Side-chain changes in an antibody Fv against a DUF2147 protein

The target is a DUF2147 domain-containing protein from Acetobacteraceae.

Target sequence: MLGQWETREHDGVFEIKPCGGELCGRLVGMRYTGEIPKAKDGTSECGLLMLTGFVPDSDDAGRWNGHILDPDSGKVYQAQIWSPRDGVLKLRGYVGIPLFGETHTWARYGGTIGARCQMP

Starting Fv, numbered sequentially along each chain (H: marks heavy, L: light, and target residues have no prefix): VH: QVQLVQSGAEVKKPGSSVKVSCKASGGTFRSYLYSWVRQAPGQGLEWMGGINPYDGTTNYAQKFQGRVTITADESTSTAYMELSSLRSEDTAVYYCARELRIEFYGIRIPMGGLDIWGQGTTVTVSS VL: QSALTQPASVSASPGQSITISCTGTSSNIGGGAIVSWYQQHPGKAPKLLIFDDDMRPSGVSHRFSGSKSGNTASLTISGLQAEDEADYYCASMDIGNKWVFGTGTKVTVL

Structure prediction before any mutation:
Amino acid sequence: MLGQWETREHDGVFEIKPCGGELCGRLVGMRYTGEIPKAKDGTSECGLLMLTGFVPDSDDAGRWNGHILDPDSGKVYQAQIWSPRDGVLKLRGYVGIPLFGETHTWARYGGTIGARCQMP
Amino acid sequence: QVQLVQSGAEVKKPGSSVKVSCKASGGTFRSYLYSWVRQAPGQGLEWMGGINPYDGTTNYAQKFQGRVTITADESTSTAYMELSSLRSEDTAVYYCARELRIEFYGIRIPMGGLDIWGQGTTVTVSS
Amino acid sequence: QSALTQPASVSASPGQSITISCTGTSSNIGGGAIVSWYQQHPGKAPKLLIFDDDMRPSGVSHRFSGSKSGNTASLTISGLQAEDEADYYCASMDIGNKWVFGTGTKVTVL
């Protein structure tokens, strides 16, 4: 699950790396015009730590449980990530239990990322 | 624009069952959670249960467990609630409601706020 | 599941602010469960005012604000207007995505 992953909408790239025995993810690529998008607190979204604290699920070791930050509201939600096969990452954000979350599919990103997280 | 349109009023005898429909239009039915909430005359709102139409997963309030069945038909974009073994206390307006979700970078998270409500279906249980 | 406790009624004059409390337990609001608020005019379906404790859906006036602390959530209506006369319900989502509604508060605009 490590490396760069592009969202289905092609508007973001997340980079997943180890962080102290956990997995973490930063927003490293964005499609935008004008100023760099900013989170609610005014912090640049470029390099923003958005995926935090991912550890293996105790009952389904293929799934990792952690948190995801909504940069627009500053609120943090629960999330799961897993990779059912090479080149595919699944992400589900939810409140309460995972069964009511919506699953999103991300693909490996092989493109370039310019200064200020600009995608081509 | 999203609408939830429910089936018409029903008059039922004690011991029978009722099945109320809730047709969604103007959105992607499979992408939202749907809840059923009832309101007895002069009383407050009472959550009965909900469904995720994506996989058919349901969740019921303990009070209704065993008497309520919630289903969804993606081909018609319609959720259903069936309440069995009706009693006079089940006389109420029954609402379906869709859960609000948030979105950022294509990630959608259902948020537990019921943002779109059906018009309500009056069910009267009388002997 | 127990209803969340709200005052039965609140009244104020136009232009004033009111606050409606919604008190739960450690098994819902006090345990960190999210809170939403609904306005209901007579004979109408409820309308969502606040979700996720303090968020407004698009089209809801900034006069409505939500907060939560400990076992208690609050809805504040500022600049009270005649059309705000309605019933107001809080709701809490427990672990397992089960909703519990509050007892309801009738708001009267004097």

All structures and binding changes here are computed predictions of each variant's interface, not measurements.

In silico, H:R108N with L:I34L and L:M55L should lower affinity relative to the starting design, our initial reference. H:Asn108 keeps the backbone hydrogen bond to His104 but cannot replace the arginine's salt bridge to Glu102. L:Leu34 adds contact with Tyr77, while L:Leu55 only grazes Lys75. The missing charge pair is a plausible cause, and the changes are dropped.

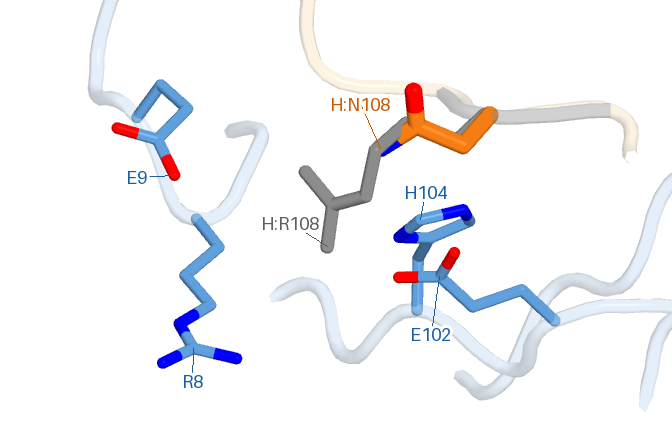
H:R108N, with the old side chain gray, the new one orange, and target Arg8, Glu9, Glu102 and His104 blue. Only one of the repeated predictions is pictured each time, with dashes for its possible hydrogen bonds; only those that persist from model to model count as bonds in the text.

In silico, the H:L33K, H:I102V, L:M93L mutant's affinity improves greatly over the reference. L:Leu93 reaches Phe100 on a target helix, where methionine made no steady contact, and L:Ile34 shifts onto the same ring as H:Lys33 largely leaves it. H:Val102 keeps Tyr77 but gives up Asp70. Nonpolar cover of Phe100 by the light chain may explain the gain, though no change is tested alone. This mutant becomes the reference.

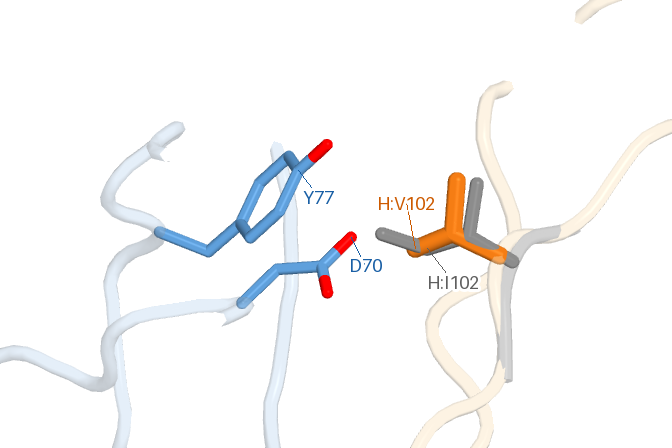
H:I102V beside target Asp70 and Tyr77.

Introduced into the reference, H:Y54S, H:Y105F, H:R108S and H:M111G produce a predicted loss in binding. Without its hydroxyl, H:Phe105 cannot hydrogen-bond to Glu45. H:Ser108 forfeits salt bridges to Glu9 and Glu102, H:Ser54 loses a hydrogen bond to Arg8, and H:Gly111 has no side chain to lay against Tyr77 and Val95. Any of these losses could contribute.

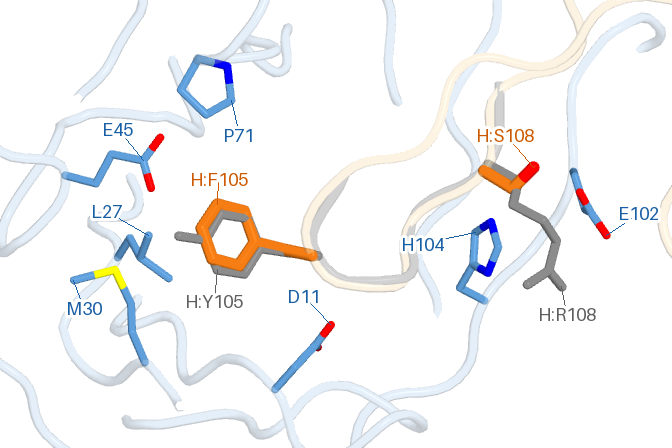
H:Y105F and H:R108S near target Leu27, Met30, Glu45, Glu102 and His104.

In silico, H:S31F, H:Y54D, H:I109M and L:I95F together should lower affinity sharply. H:Phe31 gains contact with Glu9, H:Asp54 pairs with Arg8, and L:Phe95 spreads onto Leu99 and Phe100. However, H:Met109 loses Tyr94, and its unchanged neighbor H:Arg108 loses Glu102. New contacts elsewhere apparently cannot compensate for disturbing CDR-H3, the third heavy-chain binding loop.

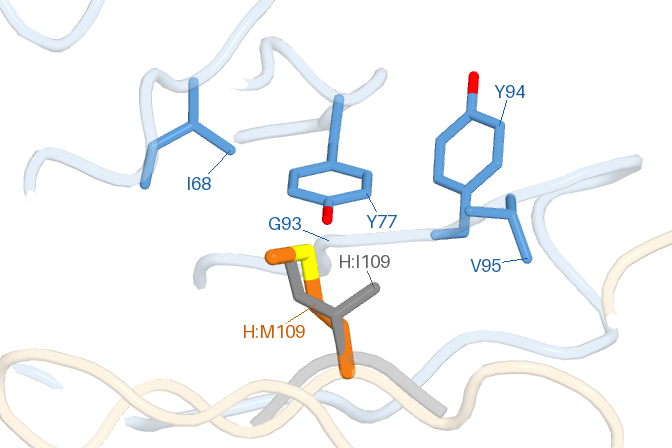
H:I109M among target Tyr77, Gly93, Tyr94 and Val95.

In silico, the H:D55Y, H:M111L, L:N97K mutant's affinity is on par with the reference. H:Tyr55 adds a hydrogen bond to Glu102, H:Leu111 keeps Tyr77 but loses Val95, and L:Lys97 lies against Leu99 and Phe100 as the asparagine did. Small gains and losses may cancel, and the reference stays.

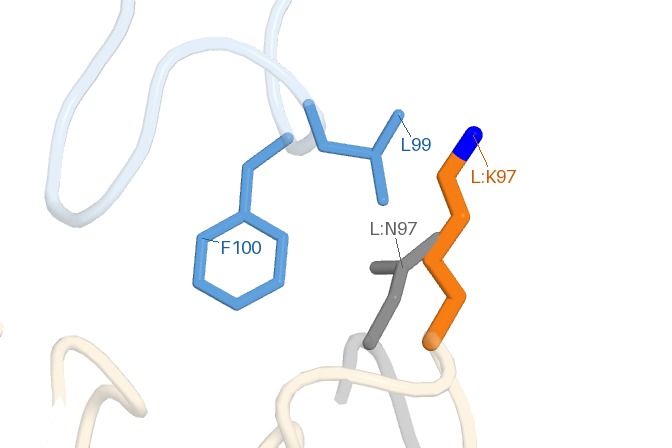
L:N97K beside target Leu99 and Phe100.

Introduced into the reference, H:D55Y and L:N97K, now with L:M55E, produce no net change in predicted binding. L:Glu55 turns a packing contact with Lys75 into a salt bridge, H:Tyr55 hydrogen-bonds to the Thr103 backbone, and L:Lys97 keeps the same partners. Polar groups must shed water to pair up, which may offset the new bonds. These changes are also set aside.

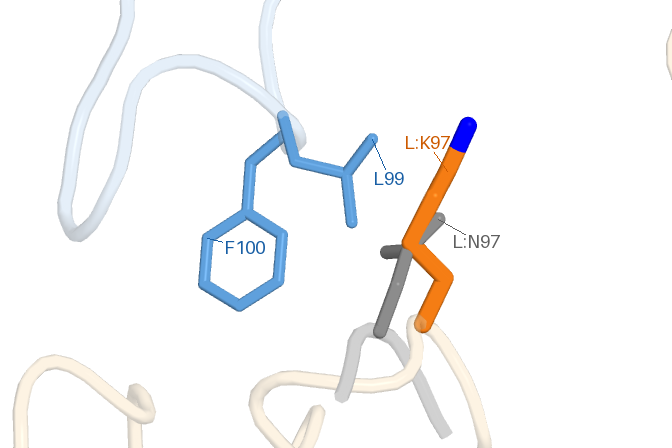
L:N97K in this mutant, with target Leu99 and Phe100.

In silico, H:S31Y, H:F104I, H:Y105I and L:I95K should lower affinity. H:Phe104 spans Met50 and the stretch from Ile68 to Pro71, whereas isoleucine reaches only Ile68 and Asp70. H:Ile105 loses Met30 and Glu45, and the H:Arg108 bridge to Glu102 disappears. H:Tyr31 gains Glu9, and L:Lys95 retains Ile97. This broad surface seems to suit aromatic rings better than short, branched side chains.

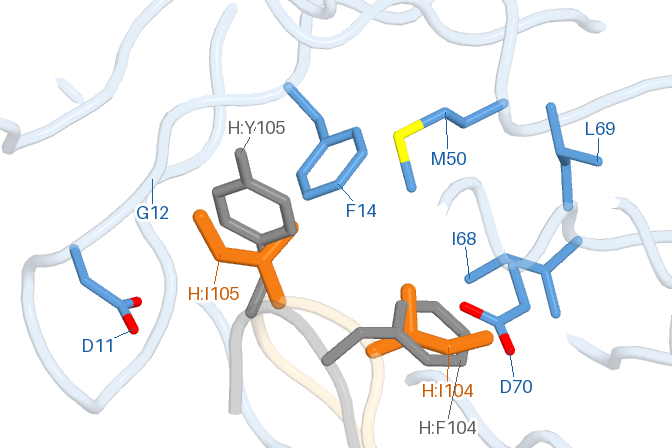
H:Y105I and H:F104I near target Asp11, Phe14, Met50, Ile68 and Asp70.

In silico, the H:F104W, H:P110V, L:I34K mutant's affinity declines steeply relative to the reference. Tryptophan touches the same residues as phenylalanine, so its contacts do not explain the drop. H:Val110 loses proline's fit against Gly101 and Glu102, and L:Lys34 leaves Phe100 for Val95. A looser loop and a charge beside nonpolar surface are both possible costs.

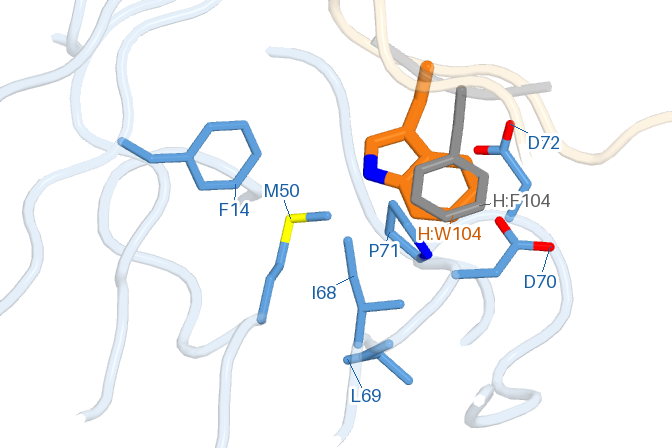
H:F104W against target Met50, Ile68, Leu69, Asp70 and Pro71.

Introduced into the reference, H:Y54L, H:F104E, H:R108K and L:D52Y produce a large predicted loss in binding. The modelled complex is too uncertain for its contacts to be read. On chemical grounds, glutamate looks poorly suited to replace a ring that rests on Met50, Ile68 and the acidic Asp70.

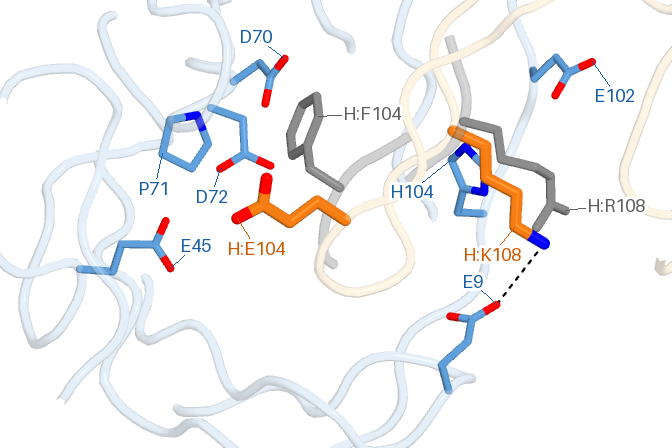
H:F104E and H:R108K with target Glu9, Asp70, Pro71, Glu102 and His104.

In silico, H:Y54F, L:I34L and L:I95P should lower affinity. H:Phe54 lacks the hydroxyl for bonding to Arg8. L:Leu34 adds Val95, and L:Pro95 adds Leu99 and Phe100, although L:Asn97 loses Leu99. The missing hydrogen bond, or proline's constraint on the backbone, may outweigh the added packing.

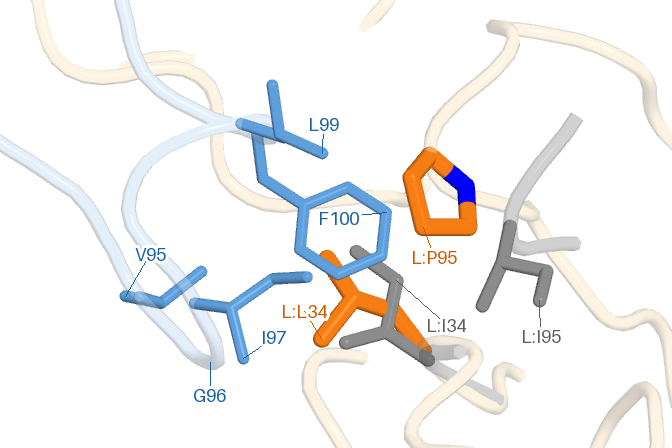
L:I95P and L:I34L near target Val95, Ile97, Leu99 and Phe100, with the old binder laid onto the new pose.

In silico, the H:E103S, H:R108F, H:G112R, L:M55E mutant's affinity falls far below that of the reference. H:Phe108 stays on His104 but loses the salt bridges to Glu9 and Glu102. H:Arg112 brings positive charge near Lys75, and adjacent H:Met111 comes off Tyr77 and Val95. H:Ser103 only brushes Asp72, as the glutamate did. L:Glu55 pairs with Lys75 as it did in a neutral mutant, so the removed and added arginines are likelier causes.

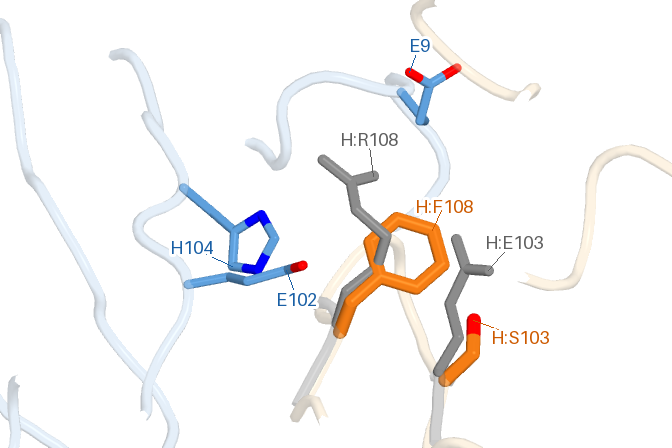
H:R108F and H:E103S with target Glu9, Glu102 and His104.

Introduced into the reference, H:G112N, L:I34V and L:M55E produce a predicted gain in binding. H:Asn112 hydrogen-bonds to the Val95 backbone, where glycine had no steady contact. The smaller L:Val34 moves from Phe100 to Val95, and L:Ala33 takes up Phe100. L:Glu55 again bridges to Lys75, but that brought no net gain earlier, so the other changes or the combination may matter more. This mutant becomes the reference.

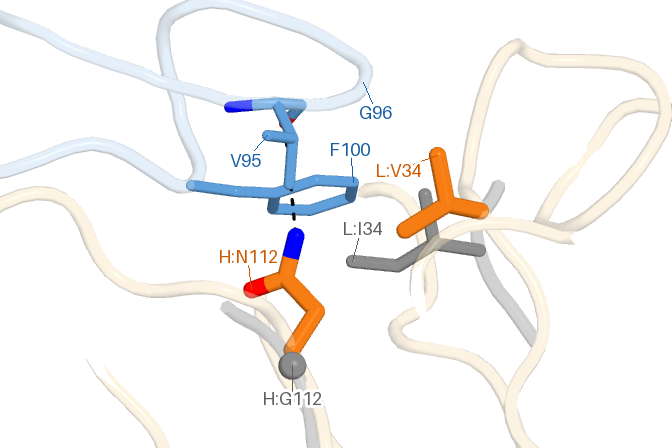
L:I34V and H:G112N near target Val95, Gly96 and Phe100.

In silico, H:Y54F, H:I109T and L:G31Y should lower affinity greatly. The smaller, more polar H:Thr109 keeps Tyr77 but loses Gly93 and Tyr94, probably leaving that strand surface poorly covered. The hydrogen bonds from H:Tyr54 to Arg8 and from H:Asn112 to Val95 also go. New packing of L:Tyr31 against Ile97 does not appear to compensate.

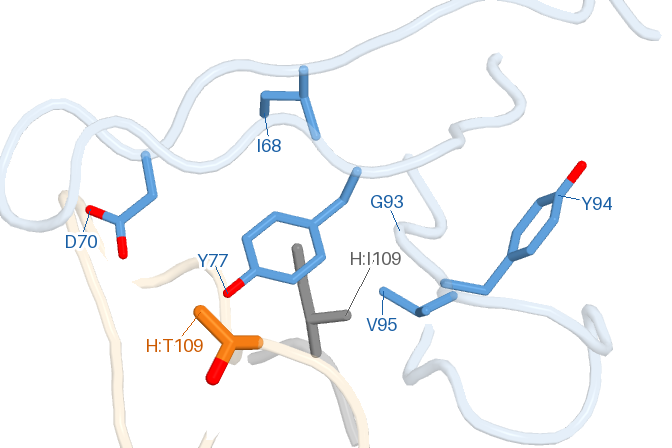
H:I109T beside target Tyr77, Gly93 and Tyr94.

In silico, the H:I109F, H:N112R, L:L93P mutant's affinity declines relative to the reference. H:Phe109 keeps the isoleucine's partners and adds Ile68, while H:Arg112 trades the hydrogen bond to Val95 for one to Tyr77. Meanwhile H:Ile107 loses Ile68 and H:Met111 loses Tyr77, suggesting that the larger side chains displace their neighbors. L:Pro93 still touches Phe100.

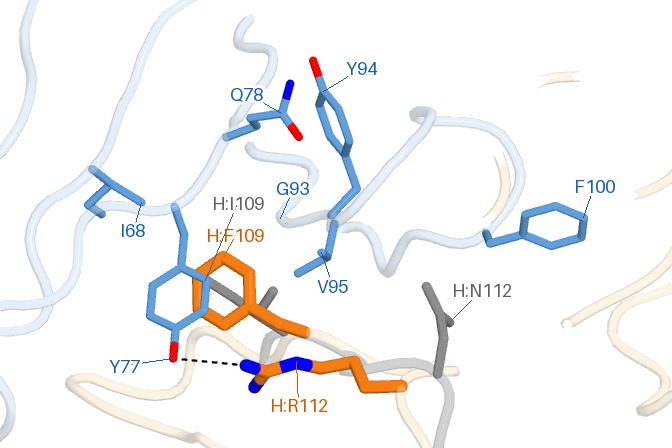
H:I109F and H:N112R among target Ile68, Tyr77, Gly93, Tyr94 and Val95.

Introduced into the reference, H:M111L, H:G113A, L:I95L and L:N97K produce a predicted gain in binding. L:Leu95 settles against Leu99, which isoleucine only grazed, and L:Lys97 adds Phe100 despite approaching the positive Arg92. H:Leu111 keeps only Tyr77, H:Ala113 makes no steady contact, and the hydrogen bonds to Arg8 and Val95 are lost. Since H:M111L and L:N97K appeared in a neutral mutant, the gain may come from packing on Leu99, a stiffer loop with alanine, or the altered background. All four changes enter the reference.

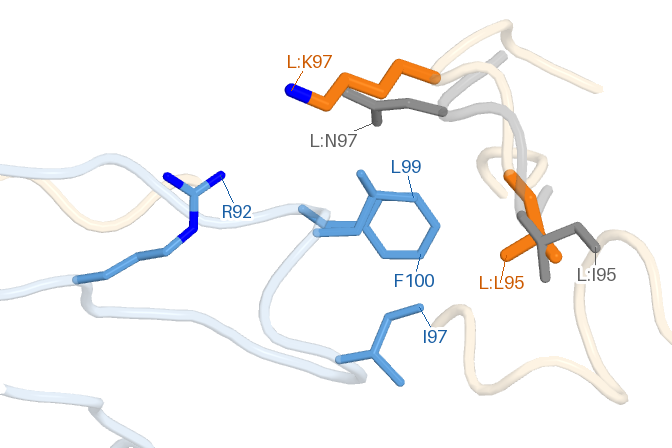
L:N97K and L:I95L near target Arg92, Ile97, Leu99 and Phe100.

In silico, H:Y105S, H:P110E, L:G31P and L:D52S should lower affinity sharply. H:Ser105 keeps only Phe14, giving up Asp11, Leu27, Met30 and Glu45. H:Glu110 puts negative charge beside Glu102, L:Ser52 loses a salt bridge to Lys75, and L:Pro31 makes no steady contact. Both shape and charge matching seem to suffer.

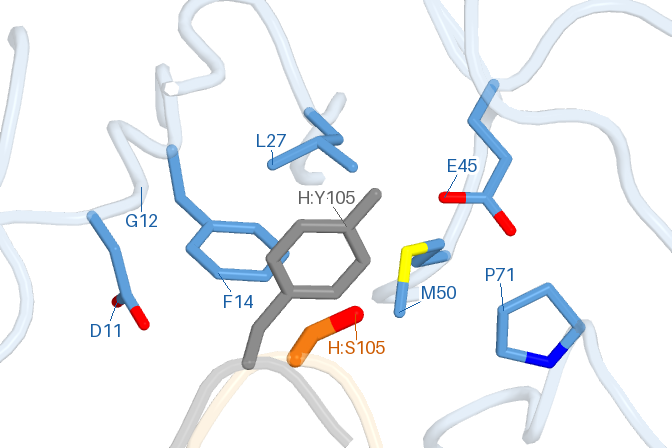
H:Y105S with target Asp11, Phe14, Leu27 and Glu45.

In silico, the H:P110S, H:L111P, L:L93I mutant's affinity declines relative to the reference. H:Ser110 loses Gly101 and Glu102, H:Pro111 loses Tyr77, and both merely skim Val95. L:Ile93 preserves contact with Phe100, so moving the proline one place along CDR-H3 is the likelier cause.

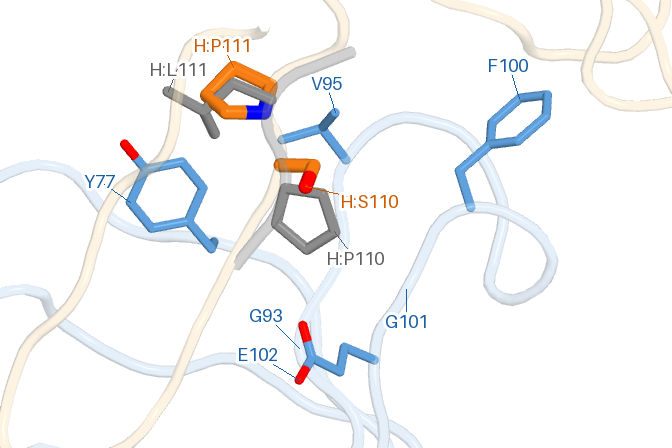
H:P110S and H:L111P near target Tyr77, Val95, Gly101 and Glu102.

The best design overall carries H:L33K, H:I102V, H:M111L, H:G112N, H:G113A, L:I34V, L:M55E, L:M93L, L:I95L and L:N97K, and is predicted to bind far better than the start.

Final sequence: VH: QVQLVQSGAEVKKPGSSVKVSCKASGGTFRSYKYSWVRQAPGQGLEWMGGINPYDGTTNYAQKFQGRVTITADESTSTAYMELSSLRSEDTAVYYCARELRVEFYGIRIPLNALDIWGQGTTVTVSS VL: QSALTQPASVSASPGQSITISCTGTSSNIGGGAVVSWYQQHPGKAPKLLIFDDDERPSGVSHRFSGSKSGNTASLTISGLQAEDEADYYCASLDLGKKWVFGTGTKVTVL

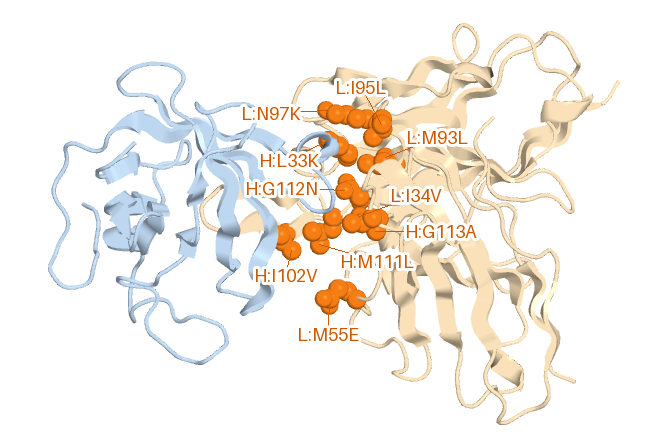
The final complex, with the target pale blue, the binder pale orange, and side chains that differ from the start as orange spheres.

Against this target, the predictions favor a largely hydrophobic CDR-H3 with a few well-placed polar groups. H:Phe104 covers Met50 and Ile68 through Pro71, while H:Tyr105 covers Phe14, Leu27 and Met30 and hydrogen-bonds to Glu45. Aliphatic side chains of moderate size fill in around them: H:Ile107 against Phe14, Ile68 and Trp106, and H:Val102, H:Ile109 and H:Leu111 around Tyr77. H:Arg108 supplies the positive partner for Glu102, with H:Pro110 fitting alongside.

On the light chain, they favor nonpolar contact with Val95, Leu99 and Phe100 from L:Val34, L:Leu95 and L:Leu93, and they accommodate the acidic L:Asp52 and L:Glu55 beside Lys75. Because the changes came in groups, each preference is an inference. With that caution, the predictions argue against replacing H:Phe104, H:Tyr105, H:Ile109 or H:Pro110, breaking the H:Arg108 salt bridge, or placing like charges beside Glu102 or Lys75.